Interviewer: The target is a phasin family protein from Nitrososphaeria, possibly one domain of it. What is its site like?

Designer: It is a long helical surface, mixing aromatic and aliphatic side chains with polar ones. All structures and binding outcomes here are computed, not measured.

Interviewer: The target sequence is: MTENEKFKNIYENAYNQQKQTMELNYTQFKNMIENAYLQHIQSIELYYTQLKNMIENAYNQHIQMIKTNASIMKSYSSMFGNNEIGKNIEKMESDFLTLNEESKKSMIGQLDLIKDNYLSNAAKINEGYHKMQSIDKFVPNPDGSVGSK

The starting minibinder, 92 residues long, is: SDDEEIRRRLREVAFNALRKYFDIFLKFLKENGIDINYEYQEGFEDLSEEEFLRRIKEVFKEAEEQIKDPFQAFLRQFFRQWMEFFIFLAEL

Co-folded model of the target and the binder:
């Protein structure tokens, strides 16, 4: 084996070891980014589930308050023998219950829309990171140049 | 930021509902002999959130001052509790 062939083999081995080391480091970095993304997604889902449940519970409590108060008011109106007050209470109860349901649906709909927008944006950012993780852009070619040819 | 815009949209939904609840309440009061100053009733839909909350509190205080029938005072107090609940939701 000539001295030139010996030096060529040493140089190629060093290049390959450097490339393998960079590939390992990049894979570890990619895995760290993917784990951070999955944790971020899970955090978003948990936050909106908790907020959605809190809002649903608040509206459900409000429904019970509407019904209870209307029942009490109807009992008091019967003491006066006034049918018009009783009719007004029943109409107000119906309008409140209808509006409460419409408001609940609108609020939950906005929460779901906002959550889906956050998840979509997070997915787009993660997709961008995956495109940027090509190791070929960072490993020198055997001629010493950088970037794909 | 996106979070700030999202909170604004949720608060807008809550305040739209609160305005409609308030209109129903004022109609009920009028039907039962309690006539609140119509200036407060007109243009509530155009008020800023802060002005709307302030005017709601003024309307409730005025209603308490006009109530002469214990039955209506009892009704007024129940409606105040319900409207305060919606204001709390809108202030999230």
């Amino acid at each position: 084996m000539t001295e030139n062939e010996k030096f060529k083999n040493i140089y190629e081995n060093a290049y390959n070891q450097q490339k393998q080391t960079m590939e390992l480091n990049y894979t570890q970095f990619k895995n760290m980014i993917e784990n951070a993304y999955l944790q971020h997604i899970q955090s978003i889902e948990l936050y909106y589930t908790q907020l959605k449940n809190m809002i649903e519970n608040a509206y459900n409590q409000h429904i019970q308050m509407i019904k209870t108060n209307a029942s009490i008011m109807k009992s008091y109106s019967s003491m006066f023998g006034n049918n018009e007050i009783g009719k007004n209470i029943e109409k107000m109860e119906s309008d409140f219950l209808t509006l409460n349901e419409e408001s609940k649906k609108s609020m939950i709909g906005q929460l779901d829309l906002i959550k889906d927008n956050y998840l979509s944006n997070a997915a787009k950012i993660n997709e961008g990171y995956h495109k940027m993780q090509s190791i070929d852009k960072f490993v020198p070619n055997p001629d010493g140049s950088v970037g794909s040819k | 930021s996106d979070d700030e815009e999202i909170r604004r949209r949720l608060r807008e939904v809550a305040f739209n509902a609160l305005r409609k609840y308030f209109d129903i309440f004022l109609k009920f009061l009028k039907e039962n002999g309690i006539d609140i100053n119509y200036e407060y009733q007109e243009g509530f839909e155009d008020l800023s959130e802060e002005e709307f909350l302030r005017r709601i509190k003024e309307v409730f205080k005025e209603a308490e001052e006009q109530i002469k029938d214990p039955f209506q005072a009892f009704l007024r107090q129940f409606f105040r509790q319900w409207m305060e609940f919606f204001i709390f939701l809108a202030e999230l």

What does R9L/K20F/L75Y do to the binder?

Designer: It brings a large predicted loss. Binder Arg9 originally hydrogen-bonds to target Gln110, while Lys20 and Leu75 meet target Leu99 and Met73. The variant cannot be placed reliably, so no single swap can be blamed.

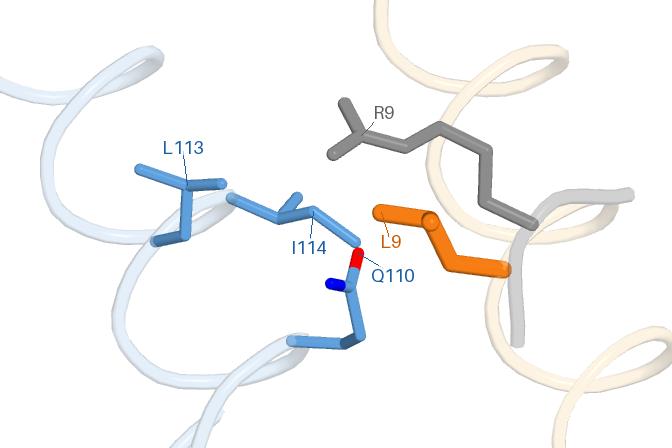
R9L is shown near target Gln110 and Ile114, with the old side chain gray, the new one orange and target residues blue. These views use one predicted model apiece and draw its polar contacts as dashes; the description keeps to bonds found in a majority of the models.

Interviewer: And N32D/F85L?

Designer: Predicted binding is reduced. Binder Leu85 keeps the phenylalanine's contacts with target Ala58 and His62 and adds Tyr59, but Asp32 gives up a faint touch on target Ile85 and Asn88. Binder Phe28 also loses target Ile89, which may contribute.

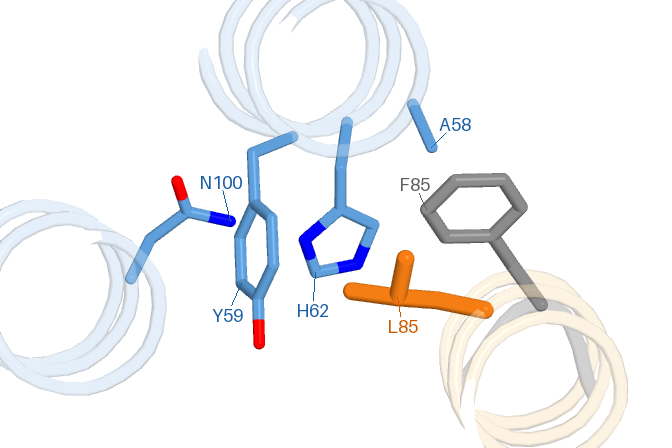
F85L is shown with target Ala58, Tyr59 and His62.

Interviewer: What about V13I/I24Q?

Designer: It is predicted to diminish binding sharply, leaving no dependable pose. Binder Val13 originally rests against target Ser106 and Met107, and Ile24 against target Asp95 and Phe96. Polar glutamine may suit that aromatic neighbour poorly.

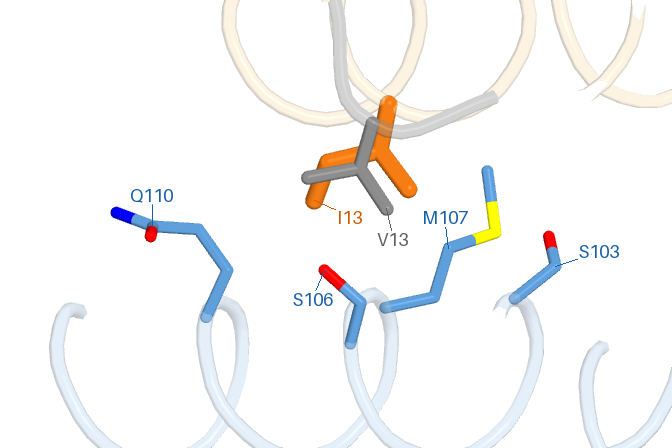
V13I is shown with target Ser106, Met107 and Gln110.

Interviewer: How does D3F/F85M fare?

Designer: Predicted binding is essentially unchanged, so the start remains the running best. Binder position 3 goes from grazing target Tyr118 to leaning on Tyr47, while Met85 keeps target His62 but loses Ala58. The effects may cancel.

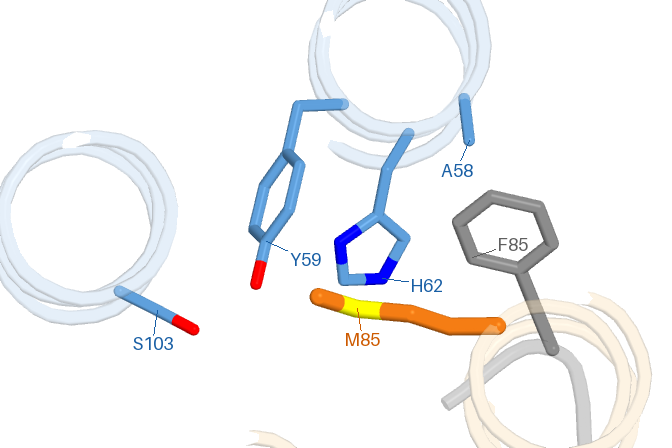
F85M is shown with target Ala58, Tyr59 and His62.

Interviewer: And I24Y/F71L?

Designer: It underperforms in silico. Binder Tyr24 adds contact with target Met92 and a hydrogen bond to Asp95. In binder helix 4, however, Leu71 keeps target Met73 and Ile85 but loses Tyr76 and Ser77, suggesting that the larger phenylalanine covers this patch better.

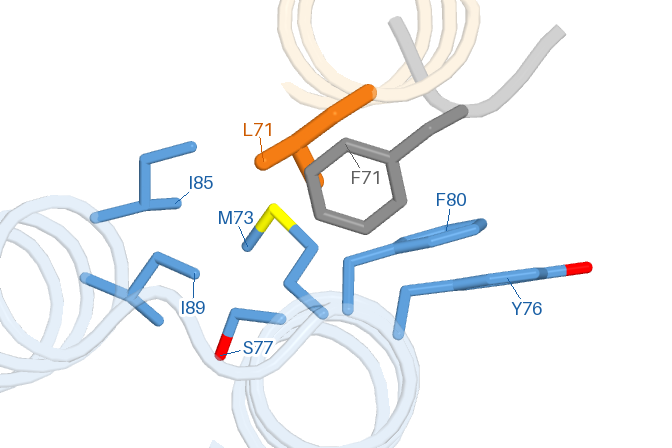
F71L is shown with target Met73, Tyr76, Ser77 and Ile85.

Interviewer: What happens with D2L/F25I?

Designer: That is a predicted gain, and it becomes the running best. Binder Leu2 keeps target Tyr118 and adds Tyr48, whose rings probably welcome leucine more than a charged aspartate. Binder Ile25 settles against target Phe96, which the phenylalanine only brushed. Either swap could be responsible.

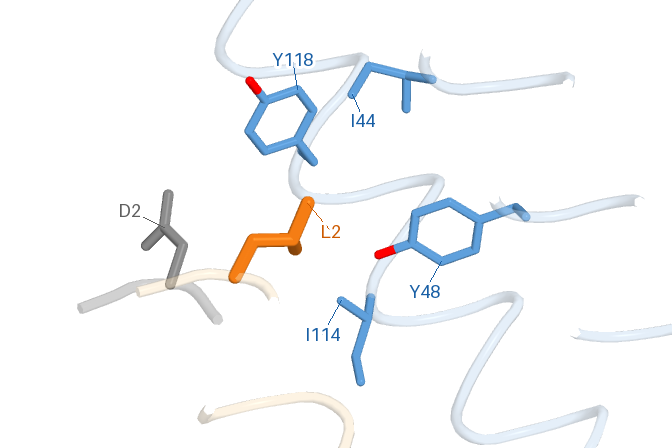
D2L is shown with target Tyr48 and Tyr118.

Interviewer: And A14H/F86N on that design?

Designer: Predicted binding stays about level, and neither swap is kept. Binder His14 only skims target Met107, as alanine did, and Asn86 loses a marginal contact with target Ser103. Both positions look peripheral.

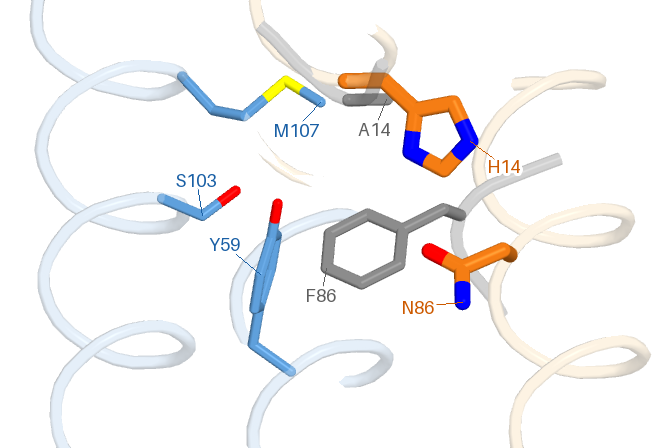
A14H/F86N is shown with target Tyr59, Ser103 and Met107.

Interviewer: What does D3I/I6T do?

Designer: It is predicted to boost binding, and both swaps carry forward. Binder Ile3 gives up the aspartate's hydrogen bond to target Tyr47. Binder Thr6 trades nonpolar contacts with target Tyr47, Tyr48 and Ile114 for a hydrogen bond to Tyr48, so a small hydroxyl side chain may fit well here. Elsewhere, binder Phe88 and Leu92 gain target Ala58 and Leu51, respectively.

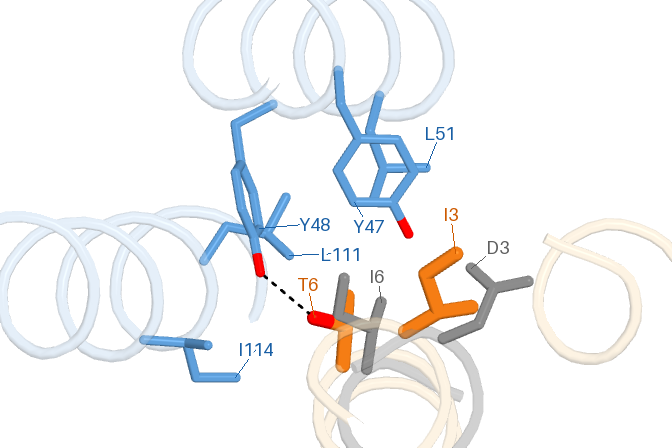
D3I/I6T is shown with target Tyr47, Tyr48 and Ile114.

Interviewer: How about V13I/W82F/L92R?

Designer: Predicted binding is reduced. Binder Ile13 adds target Gln110, and Phe82 adds target Met65 to the tryptophan's partners, His62, Ile66 and Phe96. At the binder's tip, though, Arg92 leaves target Leu51 and Ile55 for Met54. A charged group plausibly suits that greasy patch less than leucine.

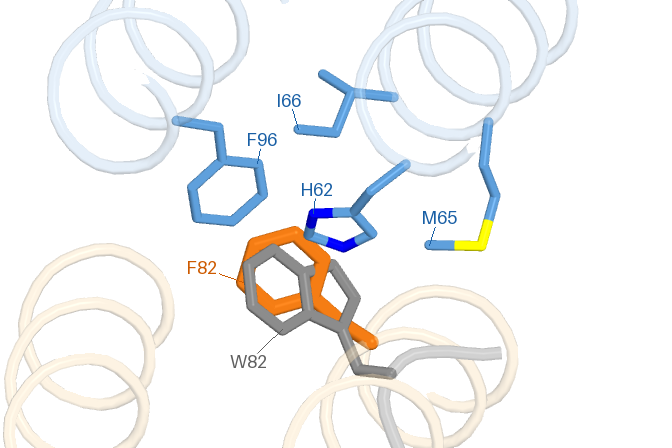
W82F is shown with target His62, Met65, Ile66 and Phe96.

Interviewer: And just V13I/L92R?

Designer: It also underperforms in silico, so the loss does not require W82F. Binder Ile13 again reaches target Gln110, and Arg92 again abandons target Leu51 and Ile55. I suspect the arginine, but these two swaps are not separated.

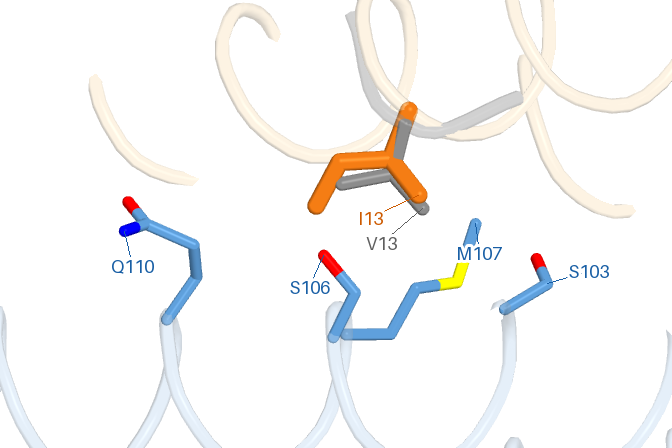
V13I is shown with target Ser103, Ser106, Met107 and Gln110.

Interviewer: What about T6D/L92Y?

Designer: The result is a predicted loss. Binder Asp6 hydrogen-bonds to target Tyr118 instead of Tyr48 and touches Ile114, while Tyr92 holds target Leu51 but not Ile55. Nearby helix 1 contacts rearrange, so the added charge or bulk may disturb the fit.

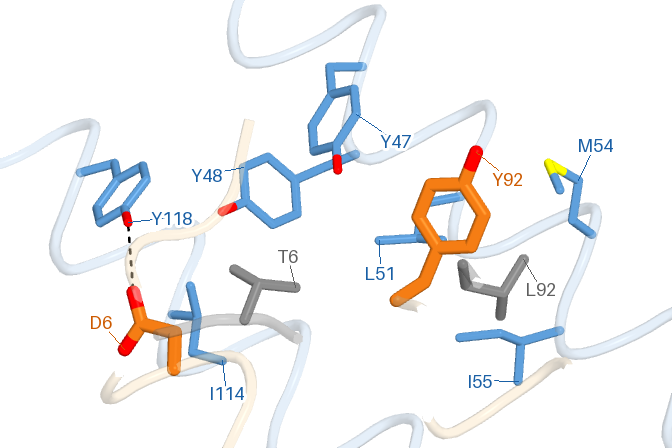
T6D/L92Y is shown with target Tyr48, Leu51, Ile55 and Tyr118.

Interviewer: And F28M/N32H?

Designer: It is predicted to diminish binding. Binder Phe28 spans target Met73, Asn88, Ile89 and Met92, whereas Met28 scarcely reaches Met92. Binder His32 makes no lasting contact where asparagine made faint ones. A flexible methionine probably fills this space less well than a broad ring.

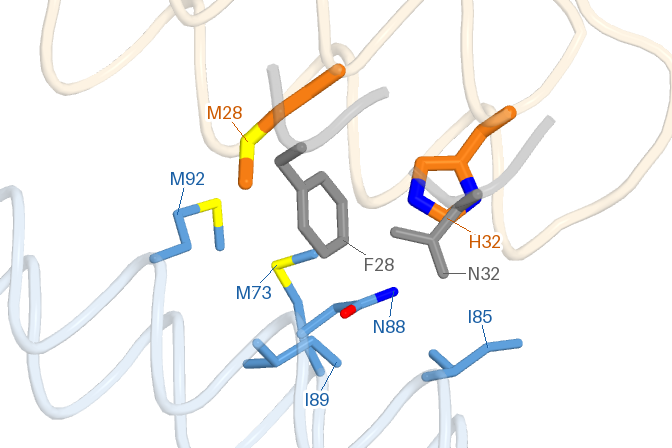
F28M/N32H is shown with target Met73, Asn88, Ile89 and Met92.

Interviewer: How does Y21E/I36V/F74Q do?

Designer: It outperforms the running best in silico and replaces it. Where binder Tyr21 lay against target Phe96, Glu21 touches Phe96 and Leu99 and hydrogen-bonds to target His62 and Asn100. Binder Gln74 keeps target Ile72 and Met73, loses Tyr76, and makes a backbone hydrogen bond to target Asn69. Binder loop position 36 stays off the interface. Pairing with the target's polar groups may explain the gain, though no swap is isolated.

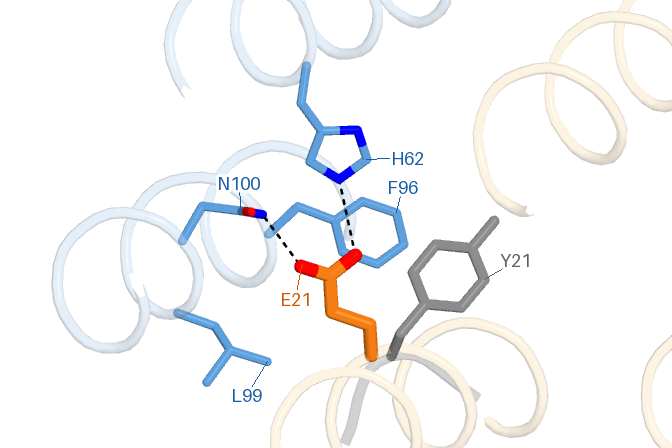
Y21E is shown with target His62, Phe96, Leu99 and Asn100.

Interviewer: What about I24V/K57R?

Designer: Predicted binding is improved, and both swaps are kept. Binder Val24 meets target Met92, Asp95 and Phe96 just as isoleucine did, and position 57, in binder helix 3, has no stable target contact either way. Those contacts do not explain the gain, although binder Phe71 now reaches target Phe80, and Gln74 reaches target Tyr76.

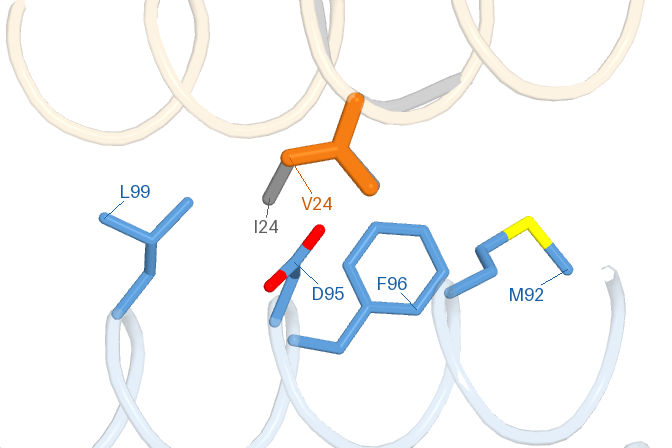
I24V is shown with target Met92, Asp95 and Phe96.

Interviewer: And E21S/L75R?

Designer: There is a large predicted loss. Binder Ser21 loses the hydrogen bond to target Asn100 and hardly reaches Phe96 or Leu99, probably because it is too short. Binder Arg75 still contacts target Met73, but puts a charge against a nonpolar side chain. Either could be costly.

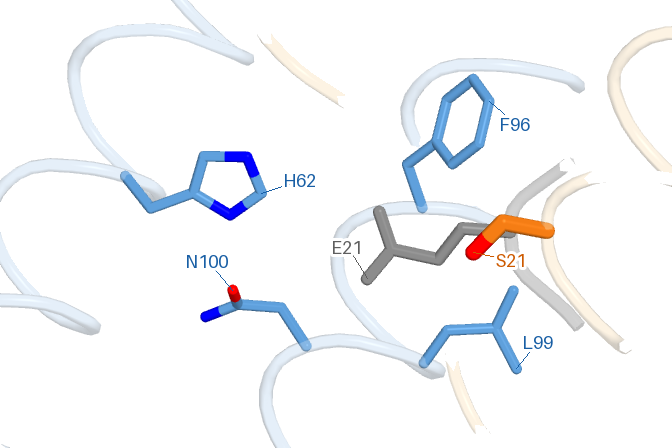
E21S is shown with target Phe96, Leu99 and Asn100.

Interviewer: What does I3L/E5L/L89F do?

Designer: Predicted binding is reduced. Binder Leu3 retains target Tyr47, Leu5 sits more firmly on target Ile114, and Phe89 retains target Tyr59 and Met107. Nothing local explains the loss, but farther away binder Phe71 and Gln74 let go of target Phe80 and Tyr76.

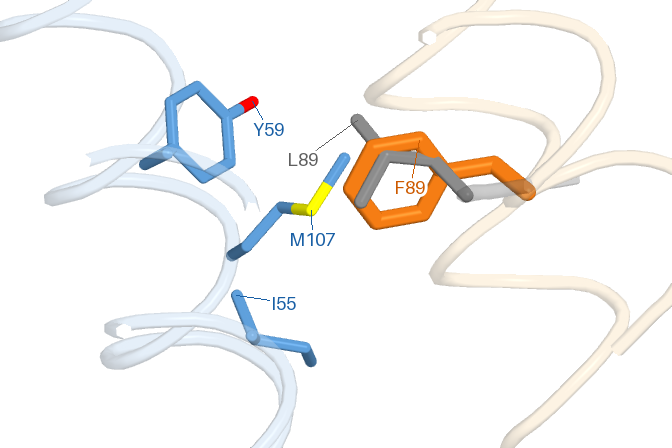
L89F is shown with target Ile55, Tyr59 and Met107.

Interviewer: Which design is best overall?

Designer: The one carrying D2L/D3I/I6T/Y21E/I24V/F25I/I36V/K57R/F74Q. It far outperforms the start in silico, with a confidently predicted interface.

Its sequence is: SLIEETRRRLREVAFNALRKEFDVILKFLKENGIDVNYEYQEGFEDLSEEEFLRRIREVFKEAEEQIKDPFQAQLRQFFRQWMEFFIFLAEL

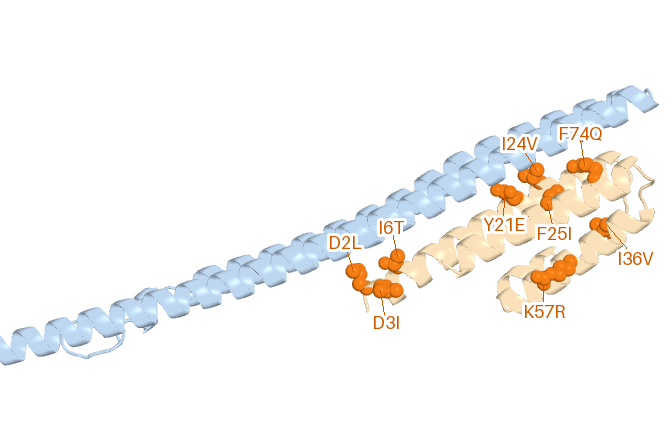
The whole final complex is shown with the target pale blue, the binder pale orange and side chains that differ from the start as orange spheres.

Interviewer: So what does this target want from a binder?

Designer: The predictions favor a mostly nonpolar face on binder helices 1 and 4. At one end, aliphatic binder Leu2, Ile3, Leu10 and Leu92 cover target Tyr47, Tyr48, Leu51 and Ile55. Along the middle, binder Phe78, Trp82, Phe85 and Leu89 line the target helix from Ala58 to Asn69, while compact Val24 and Ile25 meet target Phe96. At the other end, the rings of binder Phe28 and Phe71 join Leu75 around target Met73.

They also favor polar side chains that reach a partner: binder Thr6 to target Tyr48, Arg9 to target Gln110, Glu21 to target Asn100, and Gln74 to target Asn69.

They disfavor variants that shrink binder Phe28, Phe71 or Glu21, put arginine at 75 or 92, put aspartate at 6, or put glutamine or tyrosine at 24. Because the swaps come in groups, each of these preferences remains an inference.